Side-chain recognition between a nanobody and 5-hydroxyisourate hydrolase

The target was 5-hydroxyisourate hydrolase, an enzyme of uric acid breakdown, from Candidatus Kentron sp. LFY.

Target sequence: MMNISVHILDMADGRGATEVPIRLEREISPGQSIVVFVGITLPDGRRMDLLPKKAPMGIYRMIIDSGAYFARRDIVARFPRILITFRADQDVNYHLPVYIGPHAFQTYRGS

Starting nanobody sequence: QVQLQESGGGLVQAGGSLRLSCTASGRTSSIEAMGWFRQAPGKEREFVATVFFIGDYTDYADSVKGRFTISRDNAKNTVYLQMNSLKPEDTAVYYCAAGRKGGSPYEDSFDYWGQGTQVTVSS

In silico complex, binder last:
């Protein structure tokens, strides 16, 4: 069954970025999306099973509130929000690893 | 266990305002979001507004956007629904809800529910 997971890591120490607000949206038409998931990362920086059981294939966008995470640490992040759009078109789990820092971020194909 | 207590409902004329409150008690440290839902007679319960405790995310049903505002006390145990420009169609029992896990803004993502408070908007 297709699903989506995320693992957010803090670049400074390589540890999970805890309690990072995330929002997952699915594009239903150009300029229109629906909210599929809203929540926070767990203490290890992970959140699993972001999709309901019958979620359609399509274009998804992960919105990561990196600014809120760094603000709790008295750091003004250059990237207050990170938006990652990706295609989910196969019956697999799409894992999205994201490293965040105040002045950089990185993601790549995790699966 | 989390207990939710709503207050602030009542009778108001169309065009008026009401402010609903919901206070959470018990094991509240695991709550990630709180929200408001409503049920009119003969209709299914519908989403009104949700606020998430970390970050700046709020969400509203299209029917109330621009008229209703959800907010949260800094103490993290109380949420408010400011309802302005009320219409007869807003007449319903309003329920507070709280969720421990993230999810969509729909009611199946919420674990705890209040008993509801009646809002009646007369024409």
């Amino acid at each position: 069954m297709m699903n989506i997971s995320v693992h957010i890591l803090d670049m400074a120490d390589g540890r999970g970025a805890t309690e990072v607000p995330i929002r997952l949206e699915r594009e239903i038409s150009p300029g229109q999306s629906i909210v599929v998931f809203v929540g926070i990362t767990l203490p290890d920086g992970r959140r699993m099973d972001l999709l309901p059981k019958k979620a359609p294939m399509g274009i998804y966008r992960m919105i990561i509130d990196s600014g809120a995470y760094f603000a709790r640490r008295d750091i003004v992040a250059r990237f207050p929000r990170i938006l990652i759009t990706f295609r989910a078109d196969q019956d697999v789990n799409y894992h999205l690893p994201v490293y965040i820092g105040p002045h950089a971020f990185q993601t790549y194909r995790g699966s | 266990q989390v207990q939710l207590q709503e207050s602030g409902g009542g009778l108001v004329q169309a065009g008026g305002s009401l402010r609903l409150s919901c206070t959470a008690s018990g094991r509240t440290s695991s709550i990630e979001a709180m929200g408001w839902f409503r049920q009119a007679p003969g209709k299914e319960r519908e989403f009104v507004a949700t606020v998430f405790f970390i970050g700046d995310y709020t969400d509203y049903a299209d029917s109330v956007k621009g008229r209703f505002t959800i907010s949260r006390d800094n103490a993290k145990n109380t949420v408010y629904l400011q309802m302005n420009s009320l219409k007869p169609e807003d007449t319903a029992v309003y329920y507070c809800a709280a969720g421990r896990k993230g999810g969509s803004p729909y009611e199946d993502s919420f674990d705890y529910w209040g008993q509801g408070t009646q809002v009646t908007v007369s024409s």

The site comprised a largely hydrophobic strand of the target, Ile34 to Ile40, further strand residues including Pro21, Arg23, Arg26 and Arg47, and loop residues from Leu50 to Pro56. Numbering ran sequentially along each chain and followed no antibody scheme.

All structures and binding effects described here were computed predictions, not experimental findings. Each round applied two swaps to the parent sequence, the best design up to that point, within the nanobody's binding loops (CDR1, CDR2 and CDR3). The starting nanobody could not be placed reliably on the target.

Round 1. Tyr57Gln + Gly103Tyr: binding was predicted to deteriorate versus the parent sequence. The swaps removed an aromatic ring from CDR2 and added one to CDR3. Neither parent nor variant had a dependable binding mode, so contacts could not explain the result.

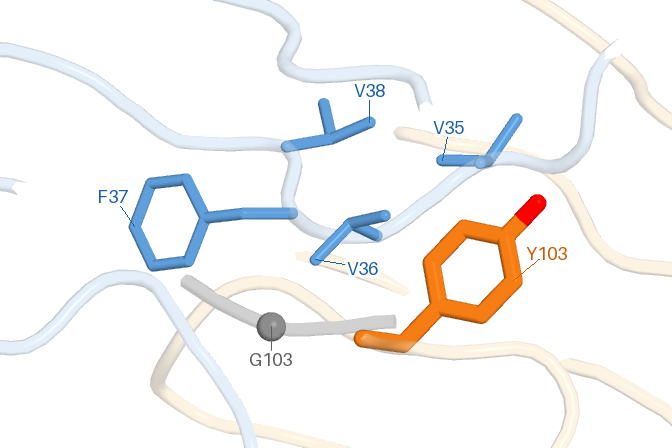
Gly103Tyr near target residues Val35 to Val38, with the old side chain in gray, the new one in orange and the target's residues in blue. Each close-up shows one of several predicted models, with close polar atoms joined by dashes; the description keeps to bonds found in a majority of the models.

Round 2. When Glu32Thr + Ile54Leu was applied, contact with the target was expected to weaken. CDR1 lost a negative charge, and a hydrophobic side chain in CDR2 changed its branching. The nanobody's placement stayed uncertain, leaving the cause unknown.

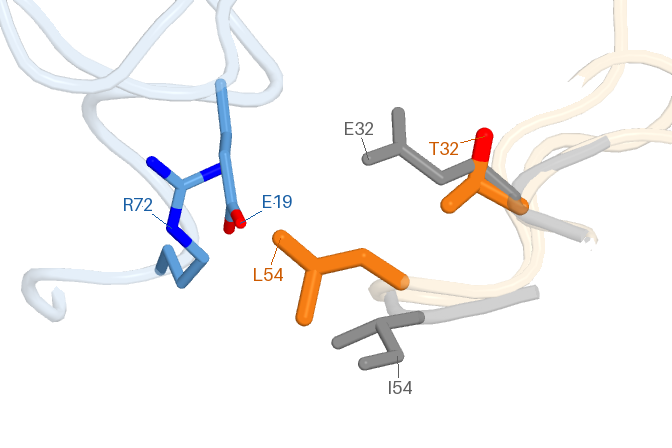
Glu32Thr + Ile54Leu with target Glu19 and Arg72, the parent overlaid on the variant's pose.

Round 3. Swapping in Gly103Ser + Pro105Leu was predicted to leave the nanobody a weaker binder. Replacing glycine and proline may have altered the shapes open to CDR3, but there was no trustworthy complex in which to check this. The starting sequence remained the parent.

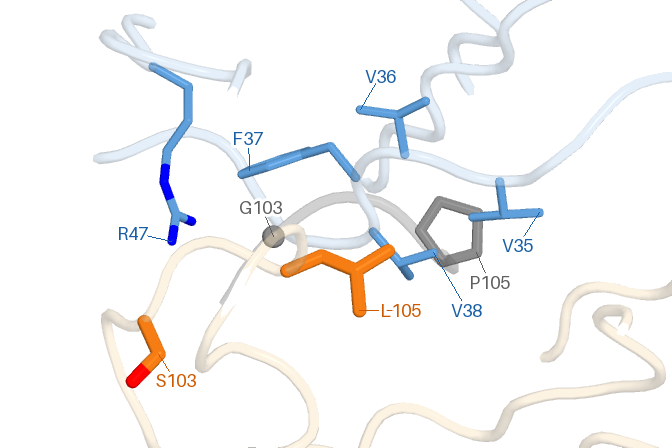
Gly103Ser + Pro105Leu with target Val35 to Val38 and Arg47, the parent overlaid on the variant's pose.

Round 4. Gly55Val + Pro105Val: predicted binding improved greatly over the parent sequence. A well-defined complex emerged, in which Val55 of CDR2 rested against target Pro21, Val38 and Gly39, while Val105 of CDR3 only grazed target Ile34 and Val35. Valine plausibly covered a nonpolar patch that glycine could not, although the two swaps were not tested apart. Both were carried forward.

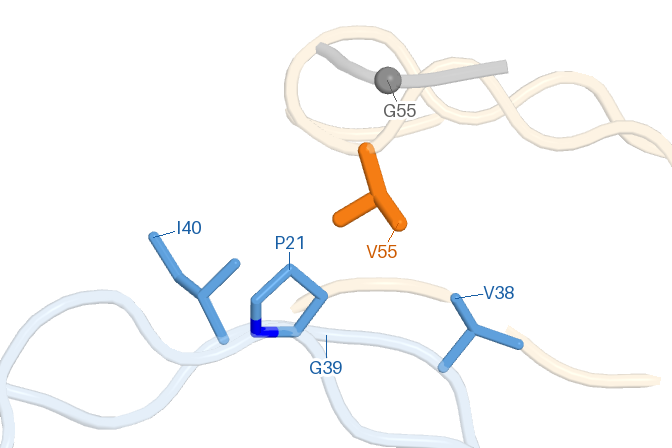
Gly55Val with target Pro21, Val38, Gly39 and Ile40, the parent overlaid on the variant's pose.

Round 5. With Tyr57Phe + Ser109Gln applied, contact with the target was expected to strengthen markedly. Phe57 kept the tyrosine's contacts with target Arg23 and Val38 and added Val35. In CDR3, Ser109 had made no lasting contact, whereas Gln109 hydrogen-bonded to the backbone of target Val36 and lay against Pro52. A less polar ring probably suited the valines, and the longer amide offered reach. Both swaps were kept.

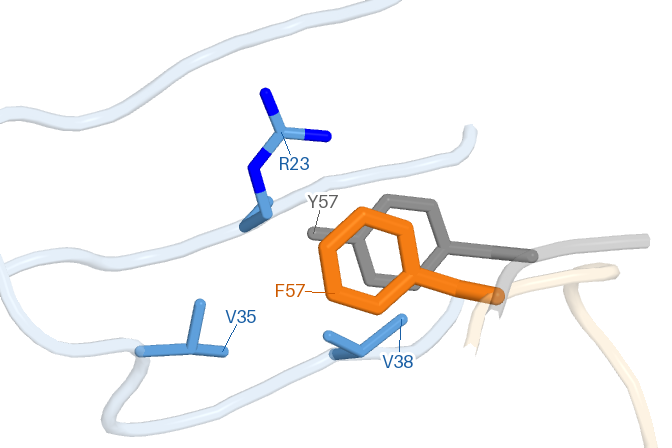
Tyr57Phe beside target Arg23, Val35 and Val38.

Round 6. Swapping in Ile54Arg + Lys101Ser gave a stronger predicted binder. Arg54 leaned on target Ile40 as isoleucine had, presumably through its aliphatic stem. In CDR3, Lys101 had brushed target Phe37, Arg47 and Asp49, while Ser101 brushed only Phe37. Elsewhere, nanobody Ser104 gained a main-chain hydrogen bond with target Val36, and nanobody Asp108 lost its bond to the backbone of target Lys53. Closer pairing with the strand may have outweighed that loss. This variant became the parent sequence.

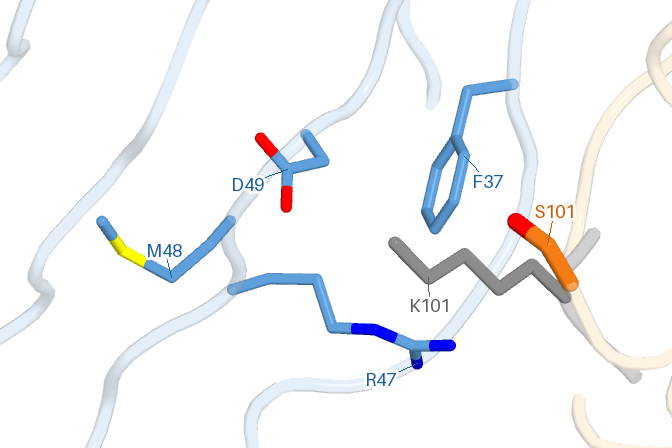
Lys101Ser beside target Phe37, Arg47, Met48 and Asp49.

Round 7. Phe52Lys + Asp108Glu: modelled binding deteriorated sharply versus the parent sequence. Lys52 in CDR2 still met target Val38, but put a charge where a nonpolar ring had been, a likely mismatch. Asp108 in CDR3 had skimmed target Pro52, Lys53 and Lys54, and Glu108 skimmed only Pro52. Nanobody Val55 and Asp59 also parted from target Gly39 and Val35, respectively.

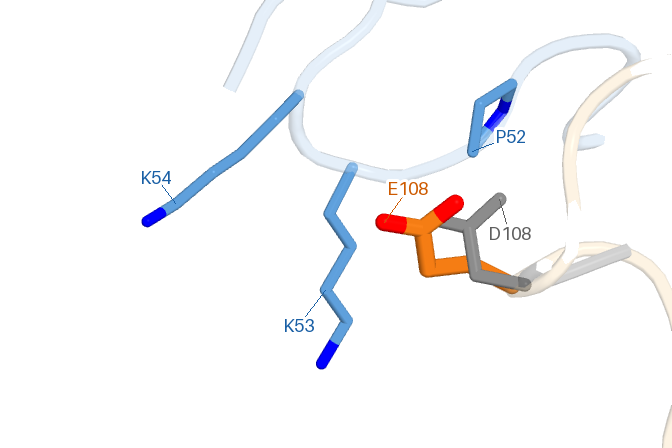
Asp108Glu beside target Pro52, Lys53 and Lys54.

Round 8. When Phe52Tyr + Phe57Ile was applied, contact with the target was predicted to weaken greatly. Tyr52 stayed on target Val38, but Ile57 retained only Arg23, giving up Val35 and Val38. Nanobody Val55 left target Val38 and Gly39, and nanobody Glu32 lost its salt bridge to target Arg47. New contacts, including a salt bridge from nanobody Arg54 to target Glu19, apparently could not repay the lost hydrophobic cover.

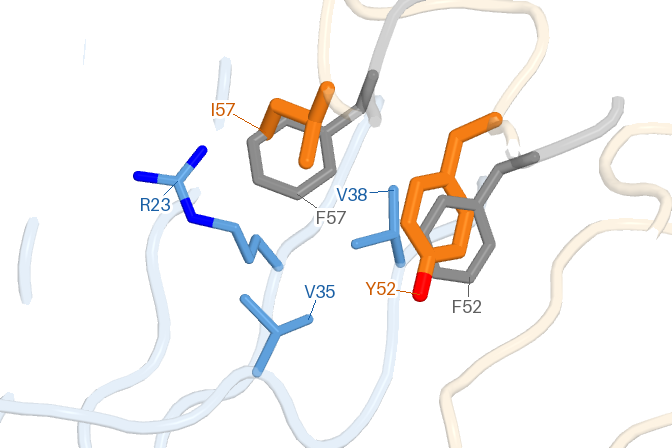
Phe52Tyr + Phe57Ile beside target Arg23, Val35 and Val38.

Round 9. Swapping in Phe57Lys + Asp59Glu was expected to leave a far weaker binder. Lys57 kept target Val35 but lost Val38 and Arg23, whose like charge may have repelled it. Glu59 in CDR2 retained target Val35, adding a hydrogen bond to its backbone and contact with Ile34. However, the nanobody shifted, breaking its Glu32 salt bridge and the main-chain bond between its Gly102 and target Val38.

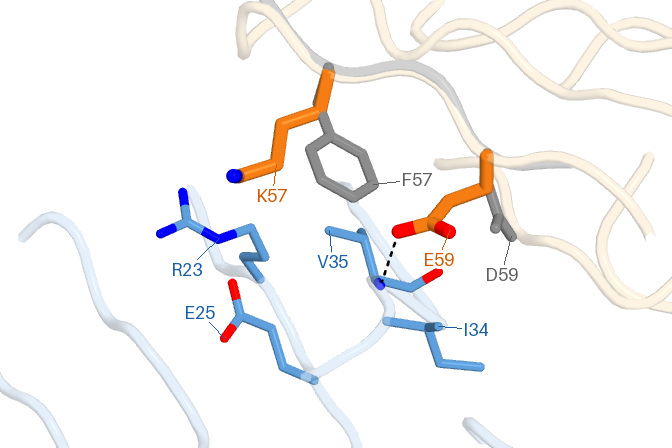
Phe57Lys + Asp59Glu with target Arg23, Glu25, Ile34 and Val35, the parent overlaid on the variant's pose.

Round 10. Phe52Leu + Arg54Tyr: computed binding fell far below that of the parent sequence. Phe52 and Arg54 had rested on target Val38 and Ile40, respectively, but the variant could not be positioned with any certainty. Leucine was hydrophobic too, so shape may have mattered, though the tyrosine could equally have been responsible.

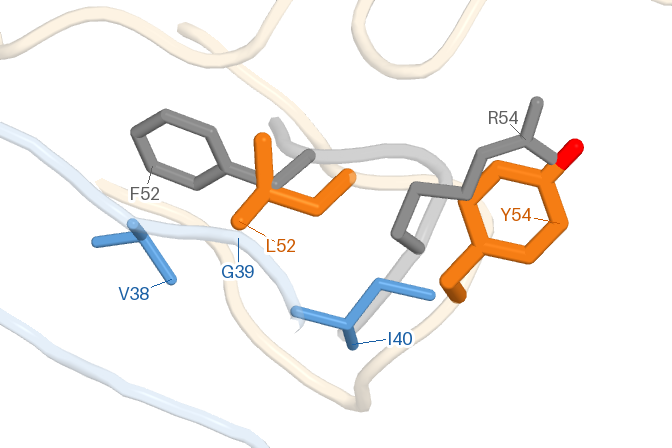
Phe52Leu + Arg54Tyr near target Val38, Gly39 and Ile40.

Round 11. When Gly102Val + Tyr106Glu was applied to CDR3, contact with the target was expected to weaken severely. Val102 pressed against target Val38 and Gly39 but lacked glycine's main-chain bond to Val38. Tyr106 had hydrogen-bonded to target Arg26 and covered Ile34, Val36 and Pro52, whereas Glu106 made no stable contact, perhaps because a carboxylate suited that nonpolar surface poorly. The nanobody also lost its Glu32 salt bridge and the bonds from its Ser104 and Gln109 to target Val36.

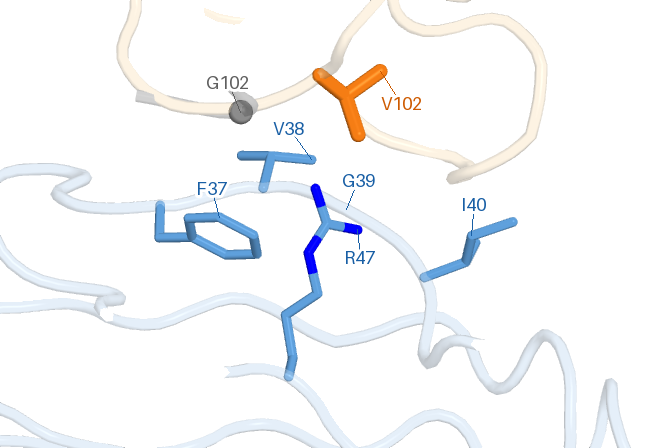
Gly102Val beside target Phe37 to Ile40 and Arg47.

Round 12. Swapping in Phe52Gly + Asp108Met produced a much weaker predicted binder. Without a side chain, position 52 lost target Val38, and Met108 only grazed target Lys53. The nanobody moved, its Ser104 pairing with target Val35 instead of Val36 and its Tyr106 leaving target Pro52. The Phe52 ring may have helped hold the loops in register.

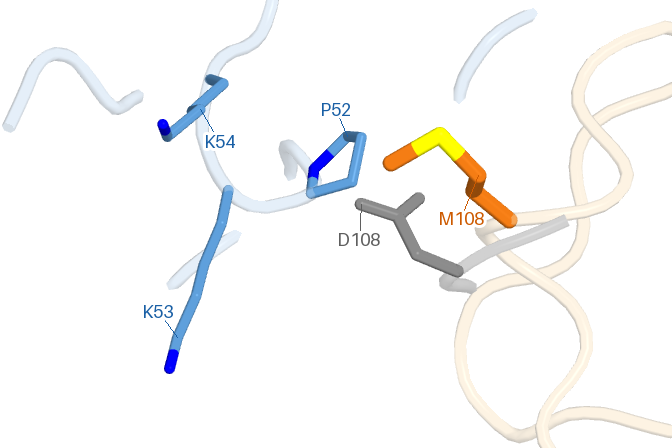
Asp108Met beside target Pro52, Lys53 and Lys54.

Round 13. Phe57Glu + Ser104Gly: binding was predicted to deteriorate steeply versus the parent sequence. Glu57 formed a salt bridge with target Arg23 but abandoned Val35 and Val38. Gly104 lost serine's main-chain bond to target Val36 and only skimmed the strand. The bond to target Val38 passed from nanobody Gly102 to Gly103, and nanobody Tyr106 lost its bond to target Arg26. Charge pairing seemed a poor exchange for the ring and the original backbone alignment.

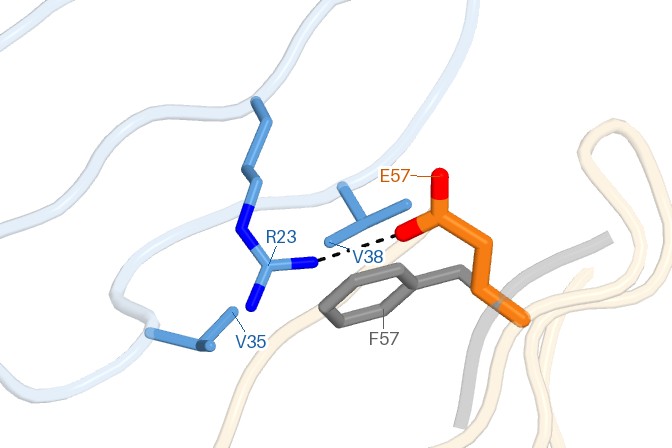
Phe57Glu beside target Arg23, Val35 and Val38.

Round 14. With Phe57Ile + Gly102Gln applied, contact with the target was expected to weaken greatly. Phe57 had covered target Arg23, Val35 and Val38, and Gly102 had paired with the Val38 backbone. The variant had no reliable placement, possibly because both loops were disturbed at once.

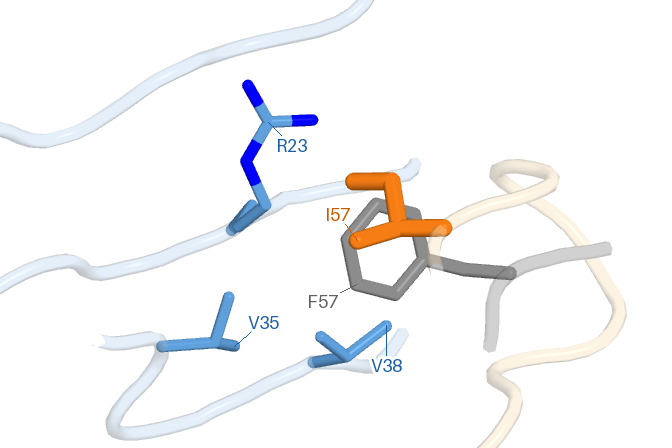
Phe57Ile near target Arg23, Val35 and Val38.

Round 15. Swapping Ile31Leu + Val105Tyr into the parent sequence, unchanged since round 6, was predicted to make a stronger binder. Position 31 in CDR1 had no persistent target contact before or after. Val105 had only brushed target Ile34 and Val35, whereas Tyr105 settled against Ile34. The ring's broader surface was the likelier explanation, although an indirect effect of Leu31 could not be excluded. Both swaps were kept.

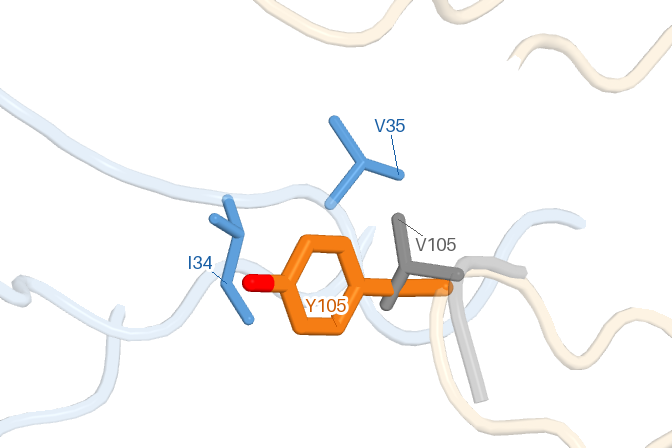
Val105Tyr beside target Ile34 and Val35.

Round 16. Ser101Asp + Gly102Asp: modelled binding deteriorated greatly versus the parent sequence. Ser101 had lightly touched target Phe37 and Arg47, and Gly102 had bonded to the Val38 backbone. No dependable complex remained. Adjacent carboxylates may have been costly to bury, or position 102 may have needed glycine's small size and flexibility.

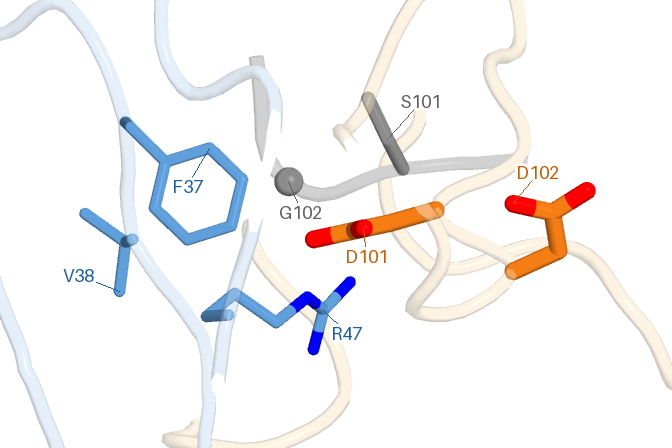
Ser101Asp + Gly102Asp with target Phe37, Val38 and Arg47, the variant overlaid on the parent's pose.

The best design came from round 15 and carried Ile31Leu + Ile54Arg + Gly55Val + Tyr57Phe + Lys101Ser + Pro105Tyr + Ser109Gln. Its interface was modelled with confidence, and its predicted binding was far better than that of the start.

Final sequence: QVQLQESGGGLVQAGGSLRLSCTASGRTSSLEAMGWFRQAPGKEREFVATVFFRVDFTDYADSVKGRFTISRDNAKNTVYLQMNSLKPEDTAVYYCAAGRSGGSYYEDQFDYWGQGTQVTVSS

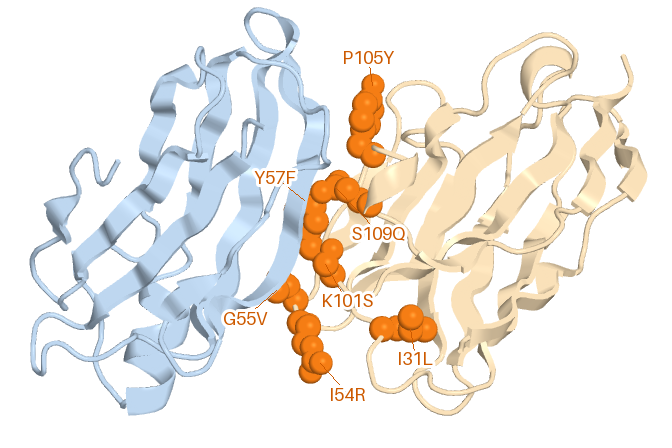
The final complex, with the target in pale blue, the nanobody in pale orange and side chains that differ from the start as orange spheres.

The predictions favored a binder that covered the target's hydrophobic strand and paired with its backbone, although the paired swaps left each residue's share an inference. In CDR2 they favored phenylalanine at 52 over target Val38, a compact nonpolar valine at 55 against target Pro21, Val38 and Gly39, and phenylalanine at 57 across target Arg23, Val35 and Val38. Nanobody Arg54 and Asp59 flanked this cluster, on target Ile40 and Val35.

In CDR3 they favored glycine at 102 and serine at 104, paired through the main chain with target Val38 and Val36. Tyrosines at 105 and 106 covered target Ile34, the latter also reaching Val36, Pro52 and Pro56 and bonding to Arg26. A long polar glutamine at 109 lay on target Pro52 and, in the final complex, bonded to the backbone of Leu50. Acidic Glu32 in CDR1 paired with target Arg47.

The predictions disfavored every variant that replaced nanobody Phe52, Phe57 or Gly102, even conservatively, and those that gained a salt bridge at the expense of hydrophobic cover or backbone alignment.